# Fitting a nanobody to the ribonuclease P protein

How does a binder cover a patch of leucines and prolines when charged side chains and exposed backbone run through it? Burying nonpolar atoms is favorable, but polar groups that lose their water need new partners. That is the problem posed by this site on the ribonuclease P protein component. Every structure and binding effect described here is a computational prediction, not a measurement.

Target sequence: MLPAPHRLRDAGQYRAVLRNRRSGRAGGSLLVVQMIDADASGLAHPERVGPRVGFVVSKAVGNAVVRSRTKRVLRHLVRDELPRLDPSLDIVVRANPAIAGAGTDAVRAELQRMLTKAHKRIRTDDGVPRETASAGAER

Starting nanobody: QVQLQESGGGLVQPGGSLRLSCAASGFISSIKSMRWYRQAPGEEREFVAFINDKDDRINYADSVKGRFTISRDNGKNTLYLQMNSLKPEDTAVYFCVAQLSVDTQSWGQGTQVTVSS

Co-folded model of the target and the binder:
């Protein structure tokens, strides 16, 4: 279970991620990750304790039992990743229908890869992807 | 249990540079990411920079992007913050922070940085 300070709580917080043109987005067969840097989006949150995550598991994934299991698995796997994520991120994880038949190890591996790819794809204020801007700044 | 000790703070003129160090000891294998925070007098604590234990994610606060660089020494369990083009607004106590789990952090004592003519 994600602690309350690490959860996106309302539709507005979800929209702030999903509609942001600077968001980084990466997906595979099992899931899609989309994220923003909330500080870069002009949302200063001095009480923020770390990244916040929301989940989208639609009816296409399965019935209520399957969707509930899928959310539980994703919350568990994301909780393991939070300590390695920068504290300014707001993240939405969307389950693709194929996740219902996937083993937890496969979901974990794809989640880790998609988190890394989406993070690198976050755009800066000038529209340059984070990976390119960060690498240029270090050299 | 992780202990953190910052060093490298001091007085510098505007436009100058400082390099902060943070030495980690104890159960350092439990560290999942490292962060720099800062706090000016009368202000709330502010995120500055982040690096995780795999060096595959780095992030900066907008106010320091392009001026500050976070890095780690792989062999010394030391975190660095190179601060260039310093401004009076950068004046603060700088804290090194180790994230151990979702709920658990270790904090250093802080090191004072003062940017003044």

Numbering is sequential along each chain, with no antibody scheme. Each step makes substitutions in the baseline, the best design so far, and is compared with it.

## The CDR1 and CDR3 contacts

Is K32R/S33G a predicted gain, loss or wash? A loss. In the binder's CDR1, K32 rests against target P83 and R84, and S33 hydrogen-bonds to the P83 backbone. Arginine keeps a positive charge near R84, while glycine removes the hydroxyl and adds flexibility. The variant has no reliable modelled placement, so the cause stays open.

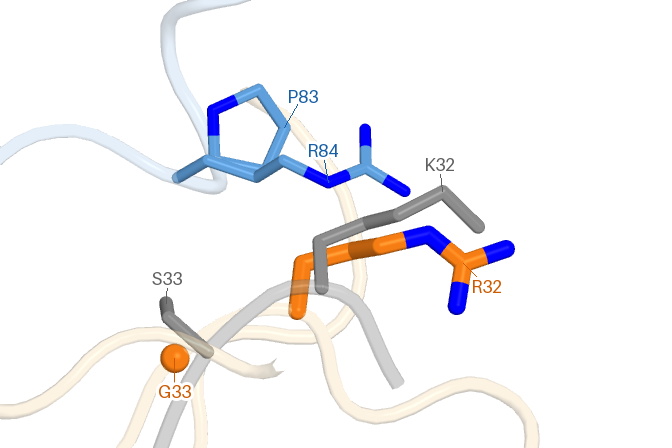
K32R/S33G beside target P83 and R84, with old side chains gray, new ones orange and target residues blue. In every panel, a dashed line is a polar contact in that particular model; the text goes by what most predictions agree on, which may be fewer bonds.

Is S101Q/V102Y bad news for binding? Yes, predicted binding suffers. In CDR3, S101 only grazes target P83, but V102 nestles among target P3, H6, R79 and L82. Tyrosine may be awkwardly large there, though the new contacts are uncertain.

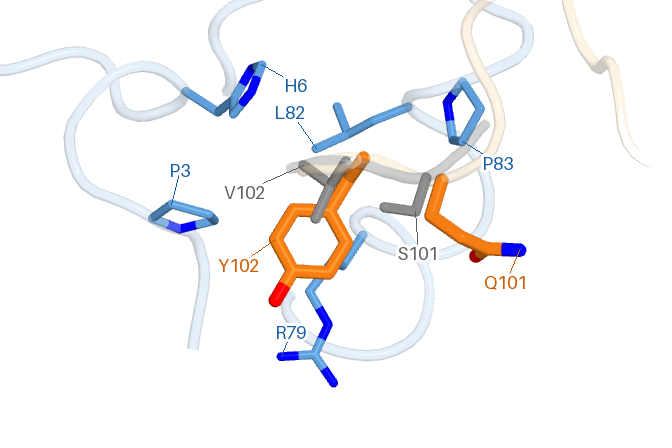
S101Q/V102Y with target P3, H6, R79, L82 and P83.

Does R35I/V102E at least match the baseline? No, it is predicted to fall far short, with no dependable fit. Isoleucine removes the charge of binder R35, which skims the target around P83 and P87. Glutamate puts a charge beside nonpolar target P3 and L82, plausibly a cost despite nearby R79.

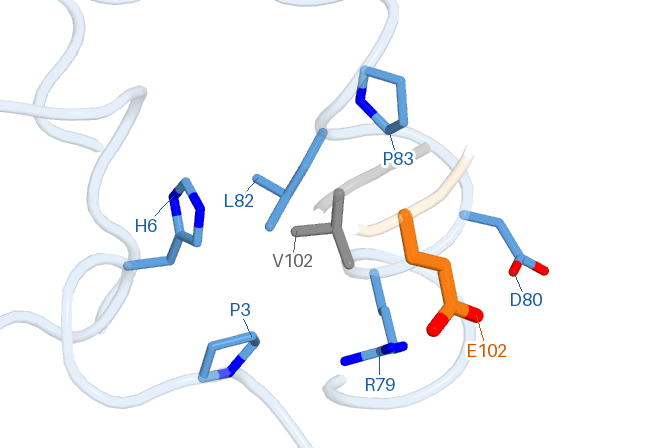
V102E, laid onto the earlier design's pose, with target P3, H6, R79 and L82.

## CDR2 and the target loop

Should we expect S33A/R57M to bind worse than the baseline? No, it should bind far better. In CDR2, R57 lies against target L85 and H119; methionine keeps both contacts and adds D86. A flexible, uncharged chain probably suits this partly nonpolar surface, and binder D56 now meets target T116.

The gain comes even though A33 gives up the hydrogen bond to target P83, and binder V102 and D103 lose their contact and salt bridge with target R79. Neither substitution is tested alone, and both enter the baseline.

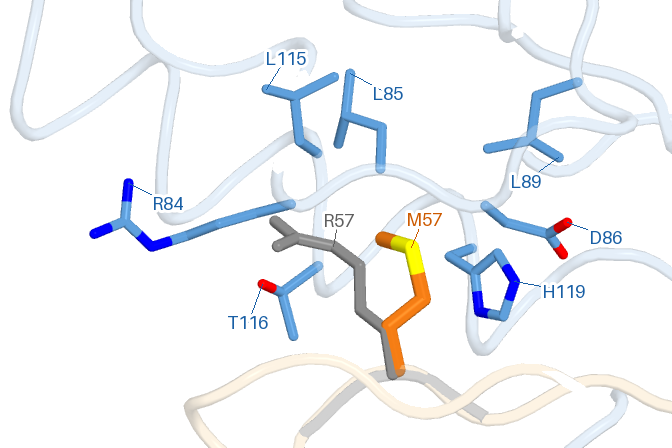
R57M with target L85, D86, L89, T116 and H119.

Where do the predictions put R35E/N59F: ahead, behind or level? Far behind, with no trustworthy placement. Binder R35 now touches target P87, and N59 hydrogen-bonds to target D37, D86 and R130. Phenylalanine cannot make those bonds, and glutamate reverses a charge near the target loop, so either could be responsible.

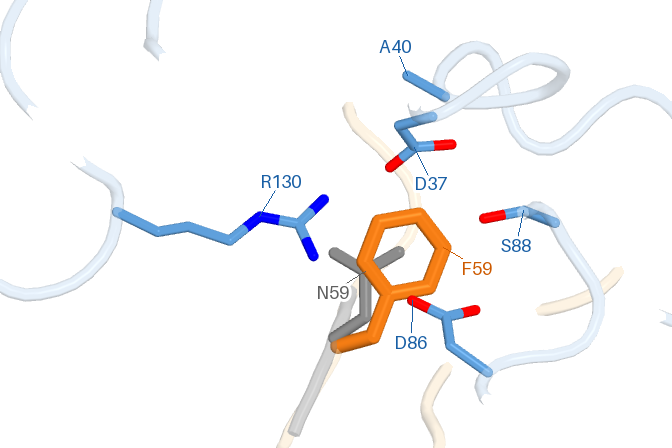
N59F, laid onto the earlier design's pose, with target D37, D86 and R130.

Does F50Y/M57S spell trouble? Yes, predicted binding drops sharply and the arrangement becomes uncertain. Binder F50 covers target L85, D86 and P87, right beside M57. Adding a hydroxyl to the ring and shrinking methionine to serine probably spoils their shared nonpolar surface.

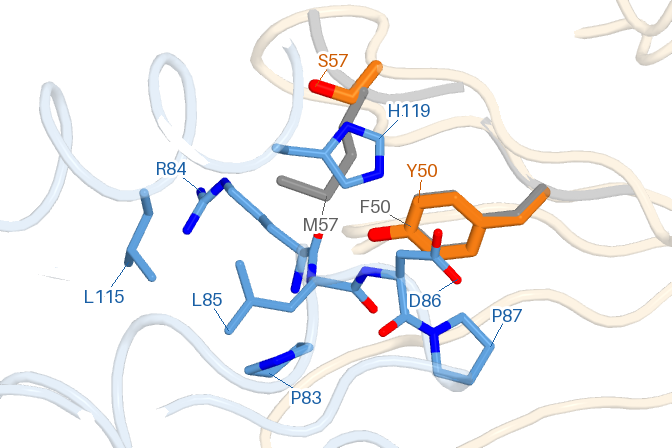
F50Y/M57S, laid onto the earlier design's pose, with target L85, D86, P87 and H119.

Can F50L/K54Y keep up with the baseline? No, it is expected to trail badly. Tyrosine removes the binder's positive charge at 54, near target R84, but leucine offers target L85 to P87 less surface than the ring does. No convincing complex emerges to separate these effects.

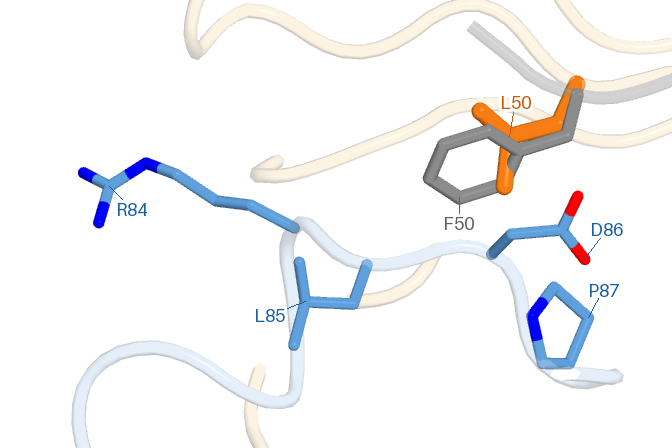
F50L with target R84, L85, D86 and P87.

Should F50I/N52W be set aside as a weaker binder? Yes, it is predicted to be much weaker, and its position is unresolved. Besides the ring at 50, it replaces binder N52, whose small amide hydrogen-bonds to the backbone of target R84. Tryptophan may be too bulky for that spot.

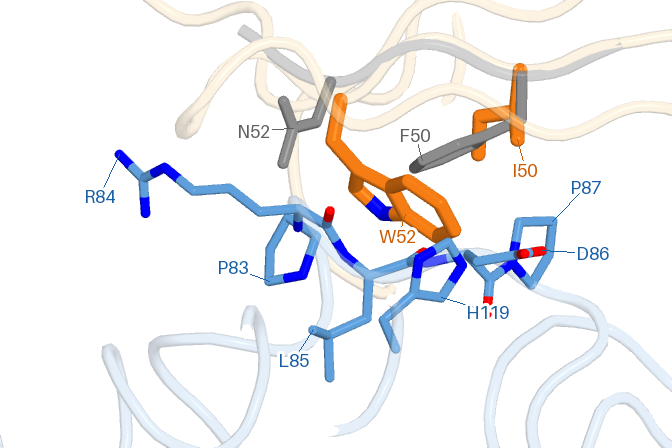
F50I/N52W, laid onto the earlier design's pose, with target R84, L85, D86 and P87.

## The polar rim

Does K54R/D55S raise predicted binding, lower it or leave it unchanged? It raises it. Like lysine, binder R54 sits near the positive target R84, but it also forms a salt bridge with target E81, a plausible benefit of its longer reach. Position 55 makes no lasting contact with either side chain. Binder M57 also reaches target L89, while N59 rests less against target R130. Both substitutions carry forward.

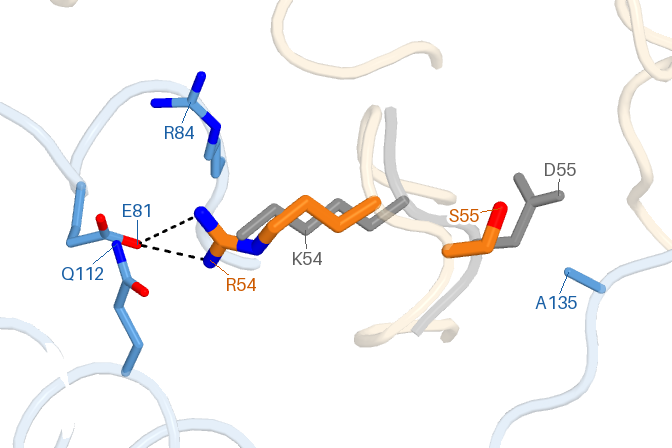
K54R/D55S with target E81, R84 and Q112.

Is N59S/S101D a setback? No, predicted binding rises. Binder N59 hydrogen-bonds to target D37, D86 and R130; the smaller serine keeps D86 and trades the others for H119. D101, like the serine before it, only brushes target P83, while binder D103 gains a hydrogen bond to target H6. The credit cannot be divided, and the pair joins the baseline.

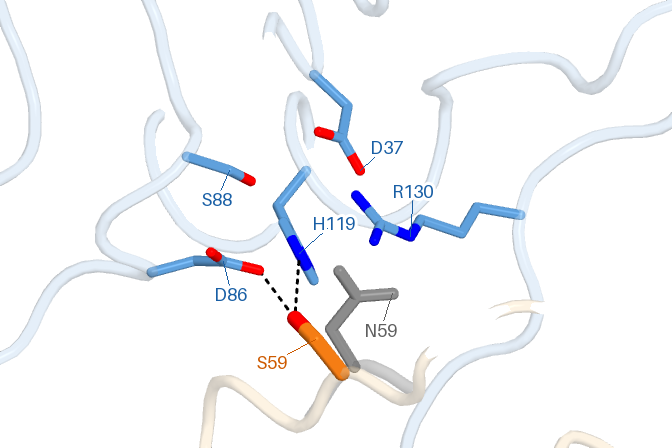
N59S with target D37, D86, H119 and R130.

Is R54F/S59F as good as this baseline? No, it is predicted to be far worse. Binder F54 leans on target R84 but loses the E81 salt bridge and a contact with Q112. F59 touches target D86 and H119 without hydrogen-bonding to them. The binder shifts, and its framework residue E46 leaves target L43. Nonpolar contact seems a poor replacement for these polar pairings.

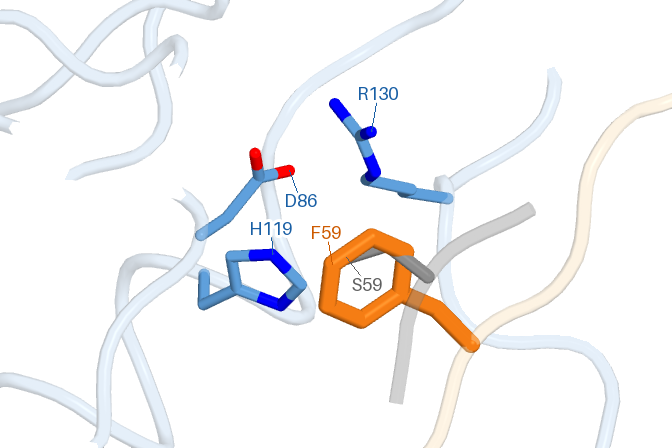
S59F with target D86, H119 and R130.

## The central patch and its neighbors

Would F50L/V102Y be expected to bind less well? Yes, less well than the baseline. Binder V102 touches target H6 and L82; tyrosine gives up H6, adds P3 and hydrogen-bonds to R79, while binder D103 loses its bond to H6. L50 only skims the target loop. Binder R35 gains hydrogen bonds to that loop's backbone, but these apparently do not make up for the losses.

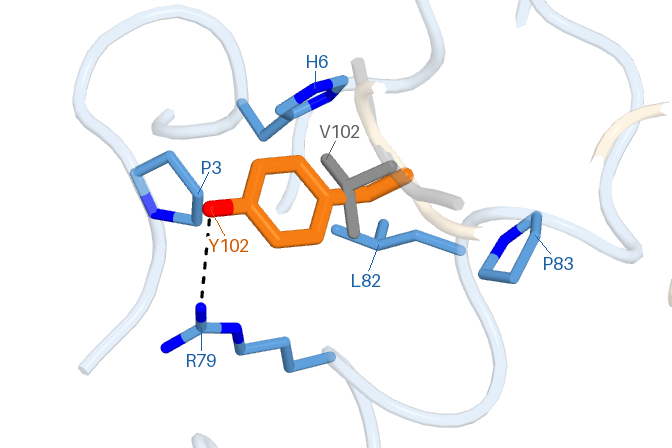
V102Y with target P3, H6, R79 and L82.

Is F50L/S59D a predicted gain, a loss or neither? A large loss. Leucine again makes only slight contact with the target loop. Binder D59 keeps the hydrogen bond to target H119 and forms a salt bridge with R130, but it sits near negative target D37 and D86. Repulsion there may compound the loss of the ring.

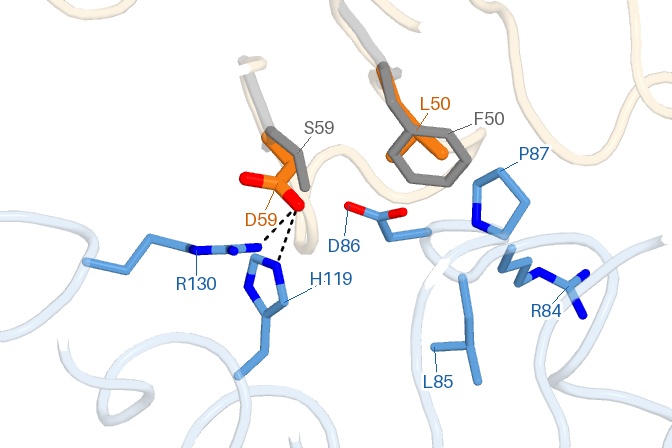
F50L/S59D with target L85, D86, P87, H119 and R130.

Does F50V/D53V hurt? Yes, predicted binding falls steeply, with no credible placement. Valine at 50 is much smaller than the ring that covers target L85 to P87, and valine at 53 cannot keep the binder's salt bridge with target R84. Both losses may matter.

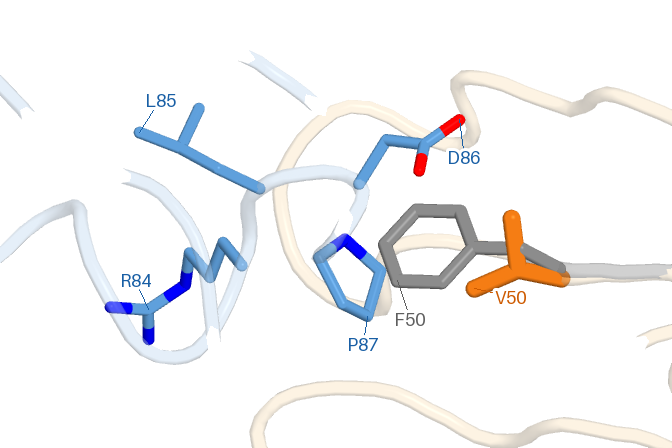
F50V, laid onto the earlier design's pose, with target R84, L85, D86 and P87.

Does M57L/D101S clear the bar set by the baseline? No, it is predicted to miss by a wide margin. Binder M57 touches target L85, D86, L89 and H119, whereas leucine retains only H119. Position 101 grazes target P83 either way. The contacts suggest that methionine's unbranched reach matters, although the return to S101 may contribute.

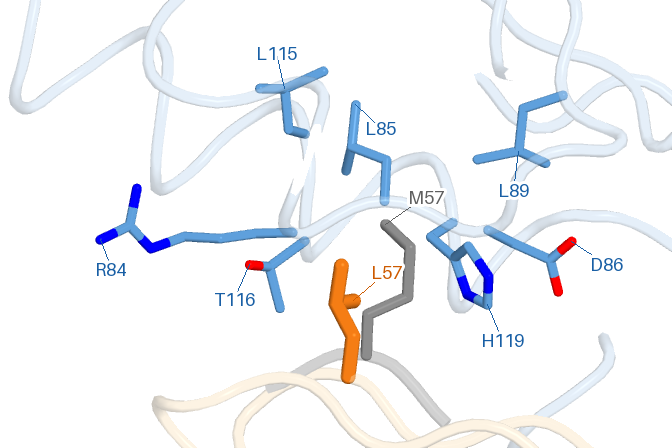
M57L with target L85, D86, L89 and H119.

Should F50I/R54L bind more weakly than the baseline? Yes, that is the prediction. Binder I50 keeps target L85 and D86 but misses P87, and L54 forfeits the salt bridge with target E81. The binder shifts, and M57 loses target D86 and L89. New hydrogen bonds from binder R35 to the loop backbone again seem insufficient.

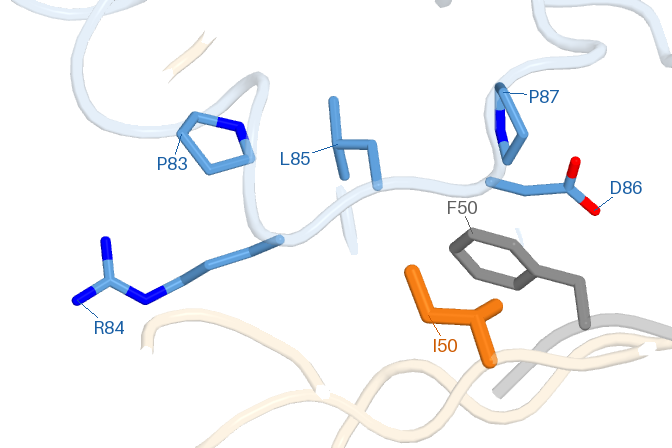
F50I with target L85, D86 and P87.

Is S59Y/V102S modelled as better, worse or the same? Much worse. Binder Y59 rests against target D86 but loses serine's hydrogen bonds to D86 and H119, suggesting that its hydroxyl is out of position. S102 still touches target H6 and L82, though it offers less nonpolar surface than valine.

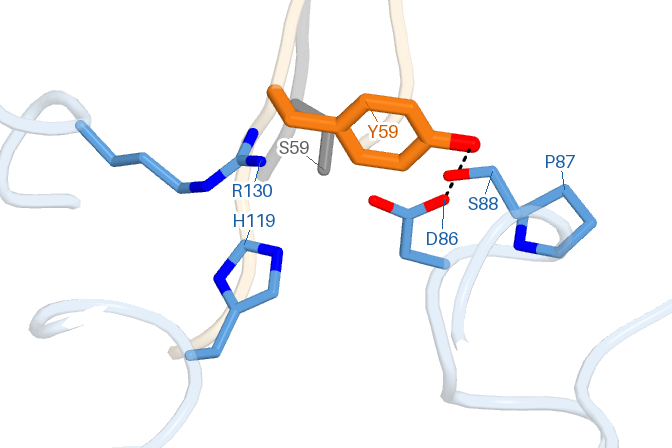
S59Y with target D86, H119 and R130.

Is N52Y/Q99V bad for binding? Yes, it brings a large predicted loss. Tyrosine replaces the amide that bonds to the target's R84 backbone, and valine shortens binder Q99 of CDR3, which lies against target P83. Crowding at 52 is plausible, but the structure is too uncertain to confirm it.

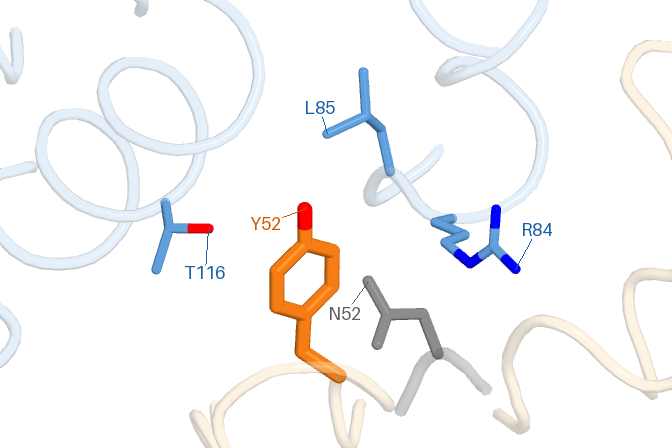
N52Y with target R84, L85 and T116.

## The interface as a whole

The best design carries S33A/K54R/D55S/R57M/N59S/S101D. It is predicted to bind far better than the start, with a confidently modelled interface.

Final nanobody: QVQLQESGGGLVQPGGSLRLSCAASGFISSIKAMRWYRQAPGEEREFVAFINDRSDMISYADSVKGRFTISRDNGKNTLYLQMNSLKPEDTAVYFCVAQLDVDTQSWGQGTQVTVSS

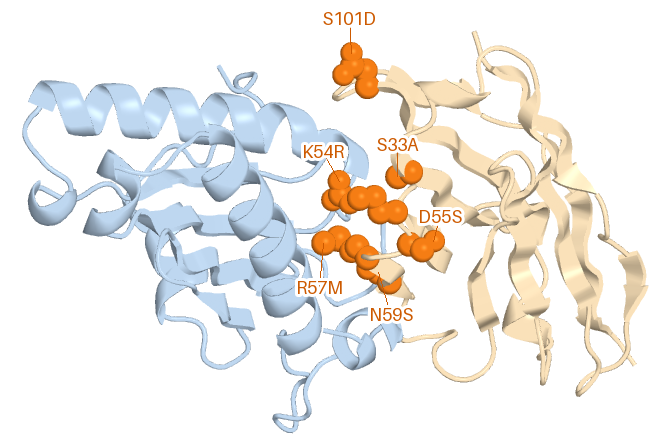
The final complex, with the target pale blue, the binder pale orange and side chains that differ from the start as orange spheres.

So what does this target want? The predictions favor a binder that covers target P83 to P87, mainly through CDR2. Phenylalanine at binder position 50 and methionine at 57 supply broad, uncharged contact. Around them, binder N52 bonds to the target's R84 backbone, D53 pairs with its side chain, R54 reaches target E81, and a small, neutral S59 bonds to target D86 and H119. In CDR3, a compact V102 meets target H6 and L82.

The predictions disfavor replacing the ring at 50, shorter chains at 57, aromatics at 52, 54, 59 or 102, and acids at 59 or 102. Since substitutions always come in pairs, these preferences are inferences, firmest where the same position fares poorly with different partners.